# Minibinder mutations against a Streptomyces STAS domain-containing protein

The target is a STAS domain-containing protein from Streptomyces.

Target sequence: MLLSHLFDGGVLIVRLHEGLDVGTRGAAVWEFEALLGSYRPRTVVMELPPAAGAAVVSTVLRAERLCRAAGASLALVARHLSEAQGALRSHGLEVHATASQAIQSVESARSDADRDAAAA

Starting binder sequence: MPRRWTDSSSPERLERLLERALRAFAAMSPEEQEAVLDANPNARAAWERVQALGLEAFIREVVNGTPEENEFGFSLMDAMNDVRDRR

Predicted complex (target, then binder):
Amino acid sequence: MLLSHLFDGGVLIVRLHEGLDVGTRGAAVWEFEALLGSYRPRTVVMELPPAAGAAVVSTVLRAERLCRAAGASLALVARHLSEAQGALRSHGLEVHATASQAIQSVESARSDADRDAAAA
Amino acid sequence: MPRRWTDSSSPERLERLLERALRAFAAMSPEEQEAVLDANPNARAAWERVQALGLEAFIREVVNGTPEENEFGFSLMDAMNDVRDRR
């Protein structure tokens, strides 16, 4: 099992499975790209597995590039400390403790951008 | 009413993903193909297996195989992702 997903109200929630490793990340990235094409979400919330390592970090970075190309916002959720969180933050990605916080952060940023565009 | 999570592990979804990846690879220029095959030794071996079995038989072997056979077949996808990251 590579990942699980839920789509509701323009938000695609993706859960990366604990078994995600170097051997499975290739298919996971291709599946995520397919989900973006199918749902065309406004916002993606990606939940990291508890013991996230290097394969998870590379998967998330690839996913972020795909989201940016598709015009979707990406928000990350991790409930546990892991080396993946530090690595992702060093790449400028914010990691939230809950999906609600992640969604609020993305929605606030999007709302601010819309106001700035309208003022111009 | 409980929300329903959708898992990506169905054989049919994996077959379509792998076919899409293999056809995308086959459509690359020889220079691009070589960059992909050089990124991962398992990717080169996987492509050689495709040539020996044909695309359809390779996909069935991978998707319905052992975890090791699955991961072997996914290596070309990973190699293509890696080459895309370099651009």
């Amino acid at each position: 099992m590579l990942l699980s997903h839920l789509f509701d109200g323009g938000v695609l929630i993706v859960r990366l499975h604990e078994g995600l490793d170097v051997g499975t990340r290739g298919a996971a990235v291709w599946e995520f790209e397919a989900l973006l094409g199918s749902y065309r979400p406004r916002t993606v919330v990606m939940e990291l597995p508890p013991a996230a390592g290097a394969a998870v970090v590379s998967t998330v970075l690839r996913a972020e590039r795909l989201c940016r190309a598709a015009g979707a916002s990406l928000a990350l959720v991790a409930r546990h400390l892991s080396e993946a969180q530090g690595a992702l933050r060093s790449h400028g990605l914010e990691v939230h403790a809950t999906a609600s916080q992640a969604i609020q952060s993305v929605e606030s940023a999007r709302s601010d951008a819309d106001r700035d565009a309208a003022a111009a | 009413m409980p929300r329903r999570w959708t898992d990506s592990s169905s054989p049919e979804r994996l077959e379509r993903l792998l076919e899409r990846a293999l056809r995308a690879f086959a459509a690359m220029s020889p220079e691009e193909q070589e960059a992909v095959l050089d990124a991962n030794p398992n990717a080169r071996a996987a492509w050689e297996r495709v040539q020996a079995l044909g695309l359809e038989a390779f996909i069935r072997e991978v998707v319905n195989g052992t975890p090791e056979e699955n991961e072997f077949g996914f290596s070309l996808m990973d190699a293509m992702n890696d080459v895309r990251d370099r651009r």

All structures and effects on binding are computed by a model, not measured.

## 1. D82E

Binder D82, in helix 5, only grazes target R62. Changing it to glutamate leaves computed binding about level, so the starting design remains the parent, the best design so far. E82 also just brushes R62, suggesting that extra length adds little here.

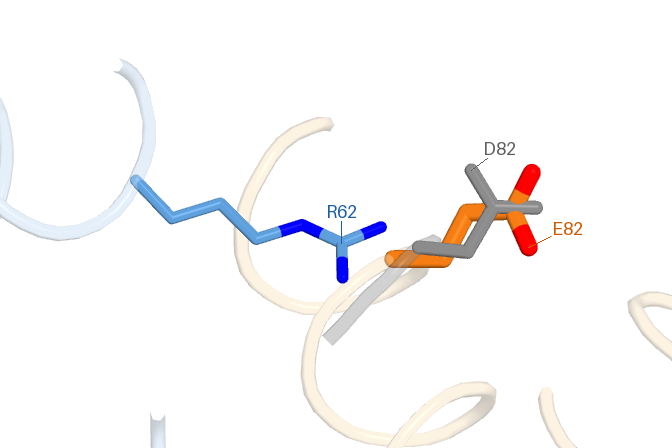
D82E beside target R62, with the old side chain gray, the new one orange and the target blue. Only one of the repeated predictions is pictured each time, with dashes for its possible hydrogen bonds; the discussion ignores those that don't recur across predictions.

## 2. N81I

In helix 5, binder N81 hydrogen-bonds to target W30 and the G26 backbone, and touches V29 and R62. With isoleucine there, computed binding goes down sharply and the parent stays. The model cannot place this mutant reliably. Isoleucine's side chain forms no hydrogen bonds, so losing them is a likely cause.

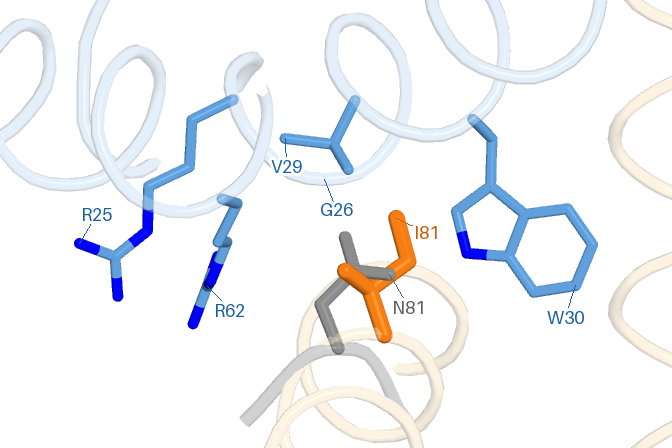
N81I laid onto the parent's pose, with target R25, G26, V29, W30 and R62.

## 3. A21V

Valine replaces binder A21, a helix 1 residue lying against target W30. The mutant ranks far worse and is dropped. No dependable bound structure emerges, but the space beside W30 may be too tight for a branched side chain.

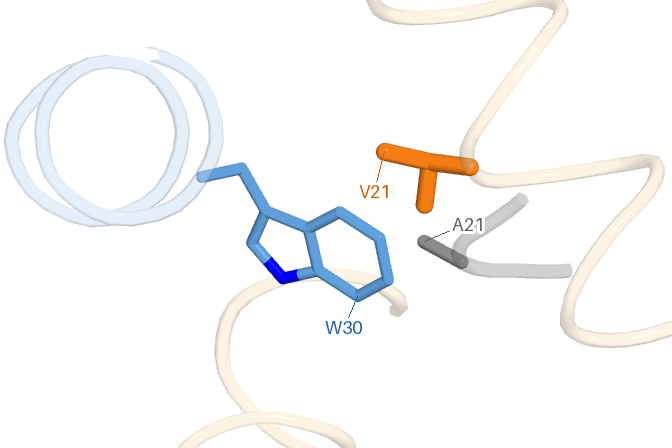
A21V next to target W30.

## 4. W5L

Binder W5, in the N-terminal loop, covers target S4, H5, L6, I13 and R15. Leucine here is computed to be unfavorable, and the parent is kept. L5 no longer reaches I13. Binder S8 and S9 gain hydrogen bonds to the target strand, but these apparently do not make up for the broad ring.

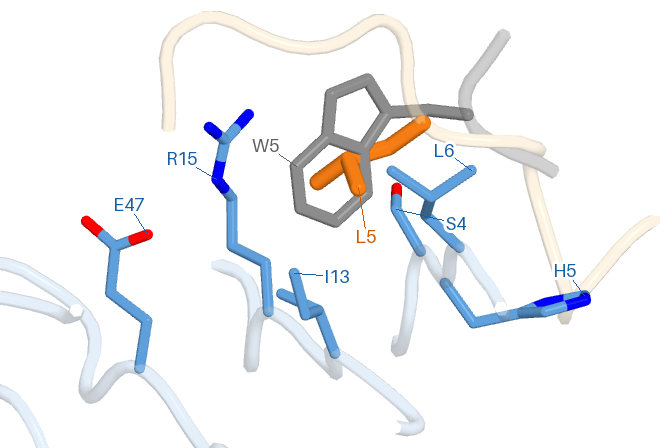
W5L with target S4, H5, L6, I13 and R15.

## 5. D7V

Binder D7, a loop residue touching target M1, becomes valine. By the model, the mutant is less likely to bind, so D7 stays. The mutant's placement is uncertain, and the original contact alone does not explain the decline.

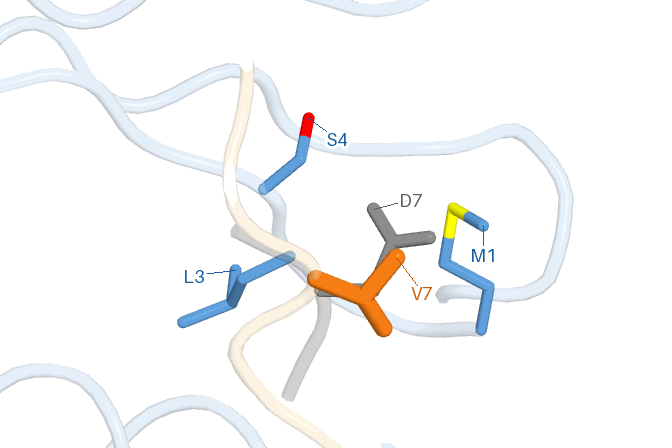
D7V near target M1, L3 and S4.

## 6. N70Q

Binder N70, in helix 5, has no consistent target contact. With glutamine there, computed binding goes up, and the mutant becomes the parent. Q70 also lacks a steady partner in this structure. Elsewhere, binder S9 gains a hydrogen bond to the target M1 backbone, binder F74 reaches target T24, and binder R84 meets target W30, while binder D7 leaves M1. The benefit may be indirect, through a small shift in fit.

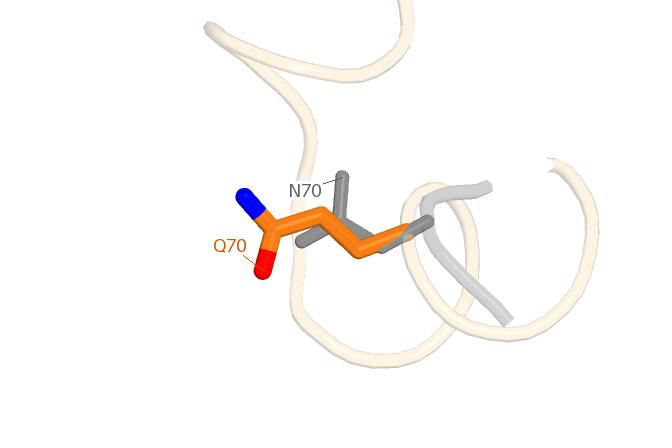
N70Q, with no target residue near enough to draw.

## 7. F74M

Methionine replaces binder F74, which rests on target T24 and A27 from helix 5. The mutation is computed to be strongly unfavorable and is discarded. The model settles on no clear binding arrangement. A flexible chain probably cannot fill this spot as the rigid, flat ring does.

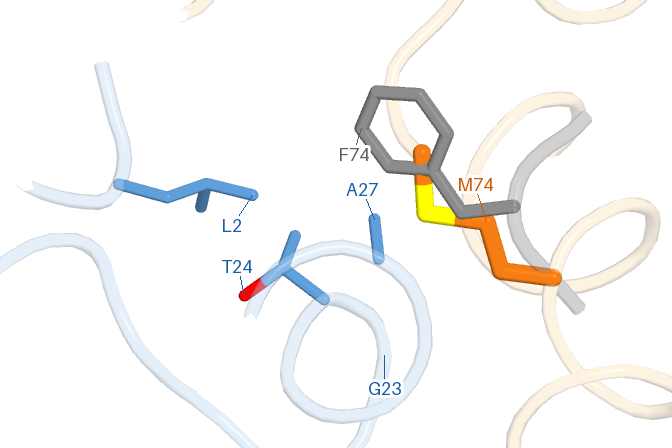
F74M with target L2, G23, T24 and A27.

## 8. T6I

In the loop, binder T6 lies against target H5, and their backbones share a hydrogen bond. The isoleucine mutant ranks better and is the new parent. I6 keeps the same contacts, so the gain may come from a larger nonpolar surface against H5.

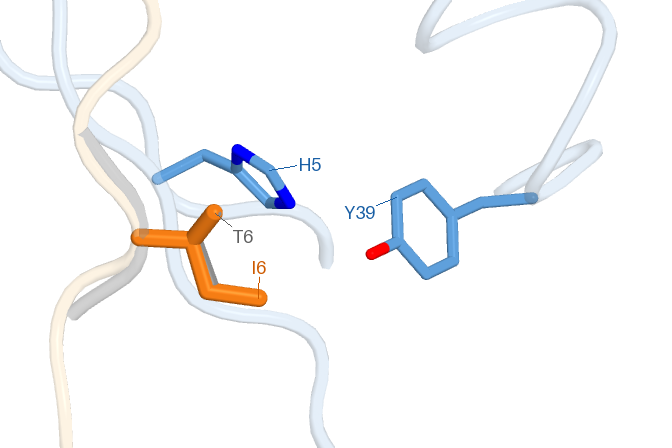
T6I beside target H5 and Y39.

## 9. M80Q

Binder M80, which leans on target W30 from helix 5, becomes glutamine. Computed binding goes down, and the parent stands. Q80 still meets W30, but contacts that binder Q70 and F74 make with target M1 in the current parent are lost. A polar amide likely suits the indole face less well than methionine does.

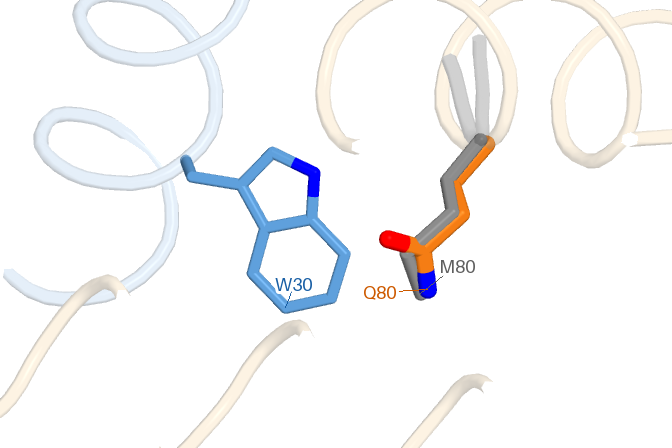
M80Q next to target W30.

## 10. E71K

Binder E71, in helix 5, touches target G23 and T24 and sits near target D21, another negative charge. Lysine makes the design more likely to bind, by the model, and is carried forward. K71 keeps both contacts and forms a salt bridge with D21. Turning repulsion into attraction is the probable reason.

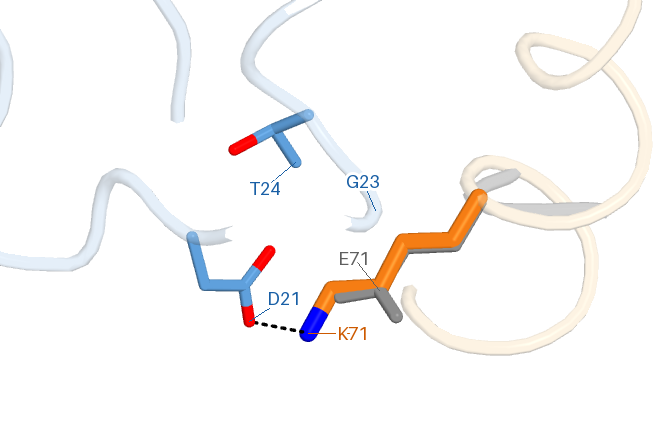
E71K with target D21, G23 and T24.

## 11. K71D

Aspartate replaces binder K71, which pairs with target D21 and touches G23 and T24. The mutant ranks worse, so lysine stays. D71 loses T24 and puts a negative charge back near D21, while binder L14 picks up target M1. Both acids trail lysine here, which supports charge as the explanation.

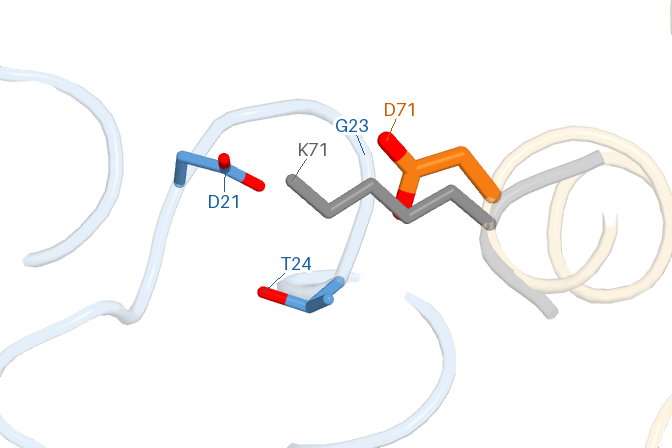
K71D with target D21, G23 and T24.

## 12. S8F

Binder S8, in the loop, sits among target L2, L3 and E31, and hydrogen-bonds to the L3 backbone through both its backbone and its hydroxyl. Phenylalanine sends computed binding far down and is not kept. F8 retains the neighbors and backbone pairing but lacks the hydroxyl bond. Binder S9 loses its hydrogen bond to target M1, binder Q70 leaves M1, and binder A24 leaves target W30, suggesting that the ring also pushes the partners out of position.

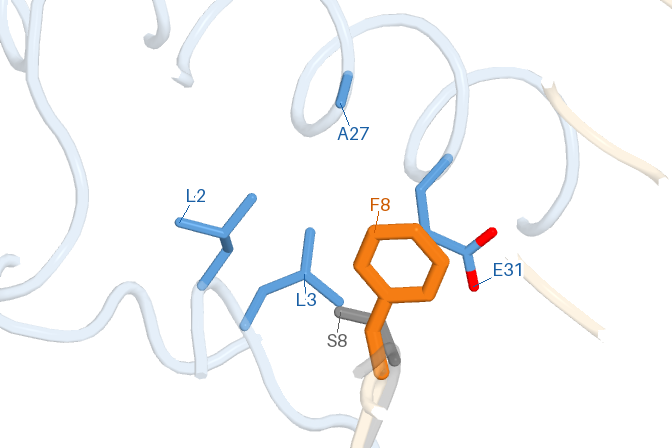
S8F among target L2, L3, A27 and E31.

## 13. W5Y

Tyrosine replaces binder W5, which spans target S4, H5, L6, I13 and R15. The mutation is computed to be roughly neutral, and the parent keeps tryptophan. Y5 holds all those contacts, although binder F74 loses target T24. Together with W5L, this suggests that a large aromatic ring reaching I13 is what matters.

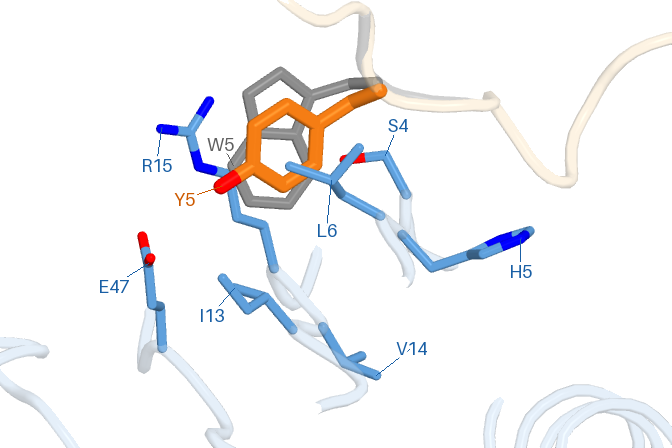
W5Y with target S4, H5, L6, I13 and R15.

## 14. R3Y

In the parent, binder loop residue R3 forms a salt bridge with target D8. The tyrosine mutant ranks about the same and is not adopted. Y3 merely skims target L6, and binder S8 loses target L2. The salt bridge therefore seems to contribute little.

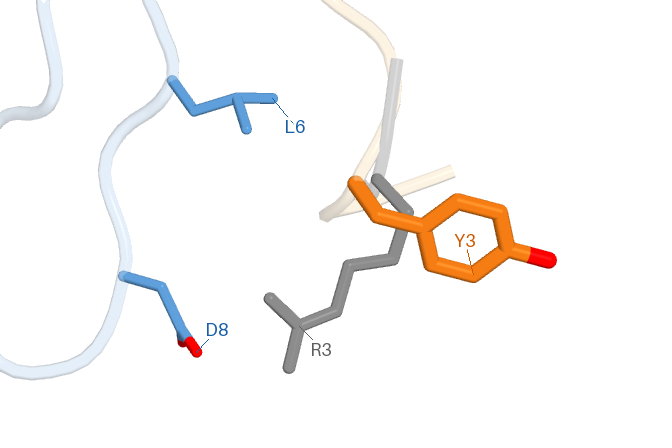
R3Y near target L6 and D8.

## 15. D78E

From helix 5, binder D78 forms salt bridges with target R25 and R62 and touches G26. Computed binding hardly moves with glutamate, so the parent is unchanged. E78 makes the same contacts, which suggests that either acid can serve these arginines.

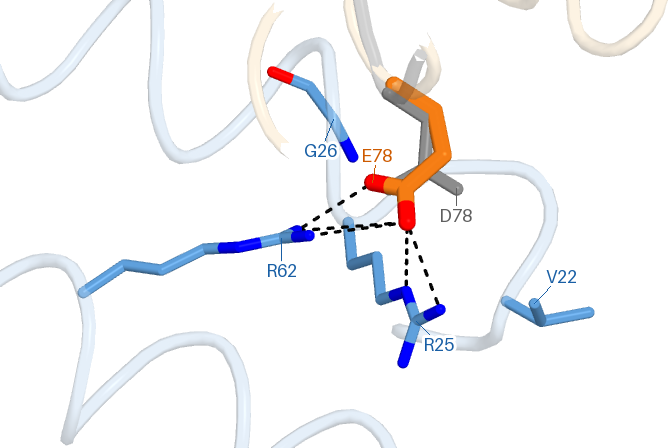
D78E with target V22, R25, G26 and R62.

## 16. I6G

Binder I6, which meets target H5 through both side chain and backbone, becomes glycine. The model rates this mutant less likely to bind, and it is set aside. G6 keeps only the backbone hydrogen bond, and binder Q70 and F74 lose target M1. Lost packing and a floppier loop may both contribute.

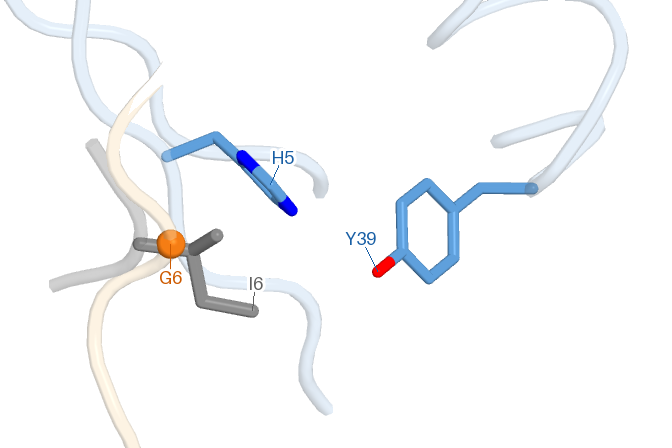
I6G beside target H5 and Y39.

## 17. I6S

Serine takes the place of binder I6 against target H5. The change is computed to be unfavorable, and isoleucine stays. S6 still touches H5 and keeps the backbone bond, while binder S8 loses target L2. Isoleucine outranks threonine, glycine and serine, consistent with a preference for a bulky nonpolar residue that favors an extended backbone.

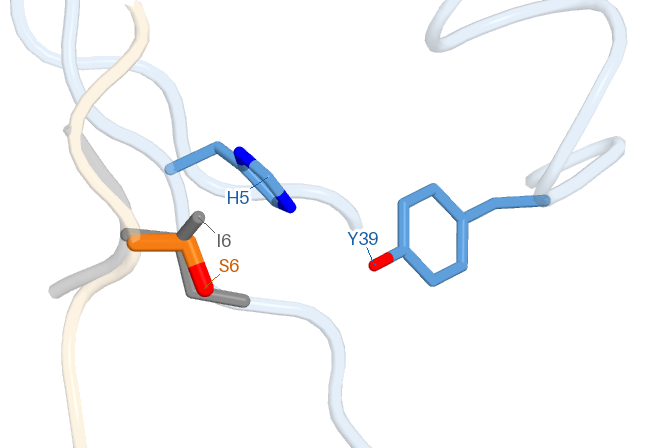
I6S beside target H5 and Y39.

## 18. P67A

Binder P67, in helix 5, has only glancing contact with target M1. The alanine mutant ranks about level with the parent, which is retained. A67 is similarly marginal, and the salt bridge from binder R3 to target D8 disappears, again suggesting that it is dispensable.

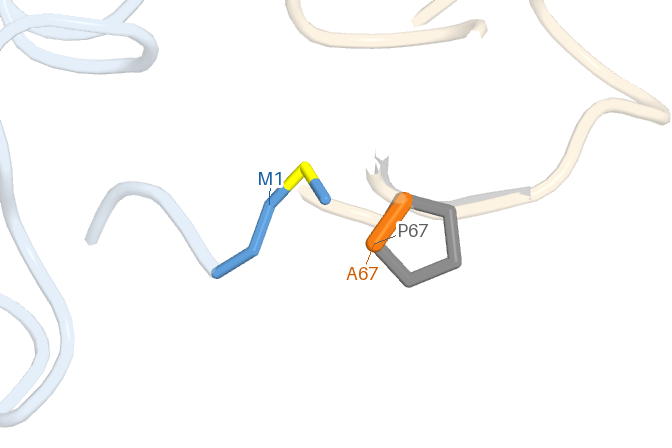
P67A near target M1.

## 19. L17F

Phenylalanine replaces binder L17, a helix 1 residue nestled against target A27, W30 and E31. By the model, this mutant is much less likely to bind, and the parent stays. Its bound structure is too uncertain to interpret, but the larger ring plausibly overcrowds the site.

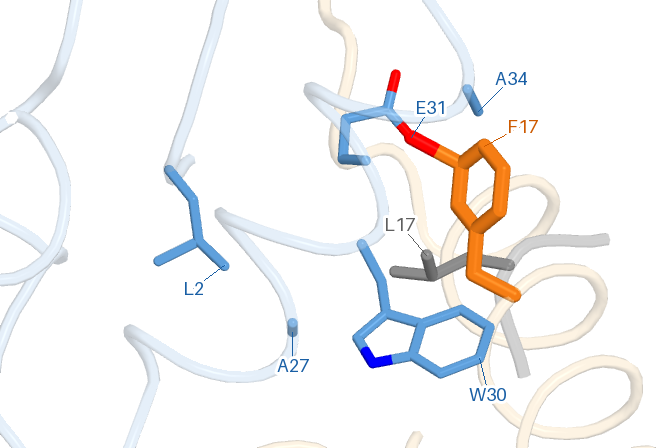
L17F with target L2, A27, W30, E31 and A34.

## The final design

The best design carries T6I, N70Q and E71K. It ranks far better than the start, and its interface is predicted with confidence.

Final binder sequence: MPRRWIDSSSPERLERLLERALRAFAAMSPEEQEAVLDANPNARAAWERVQALGLEAFIREVVNGTPEEQKFGFSLMDAMNDVRDRR

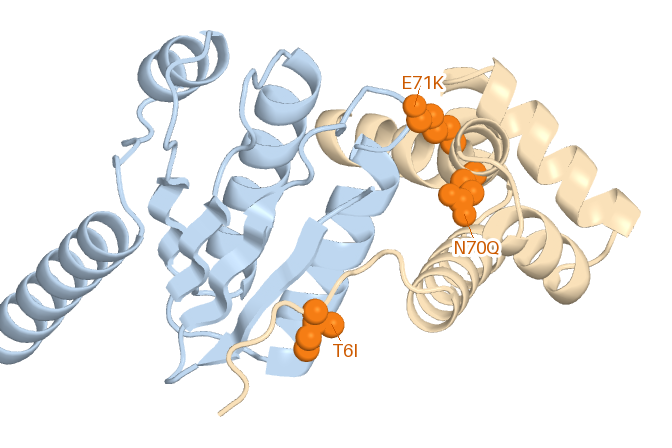
The final complex, with the target pale blue, the binder pale orange and side chains that differ from the start as orange spheres.

## What the predictions favor

Around target W30, the predictions favor a close, mostly nonpolar fit: leucine at binder position 17, a small alanine at 21 and methionine at 80. Binder M77 also lies against W30 but is untested. Asparagine at binder position 81 supplies hydrogen bonds to target W30 and G26, and phenylalanine at binder position 74 covers target T24 and A27.

Along the target's N-terminal strand, they favor a binder loop that pairs backbone to backbone, with tryptophan or tyrosine at position 5, isoleucine at 6 and a small, hydrogen-bonding serine at 8. Aspartate is preferred to valine at binder position 7, and glutamine to asparagine at 70, for less clear reasons.

Opposite target D21, they favor a positive residue at binder position 71. Either acid at binder position 78 suits target R25 and R62. Binder positions 3, 67 and 82 tolerate the mutations tried.

The largest predicted losses come from adding bulk at binder positions 8, 17 or 21, replacing the amide at 81 and removing the ring at 74. The predictions also argue against leucine at 5, small or polar residues at 6, an acid at 71 and glutamine at 80.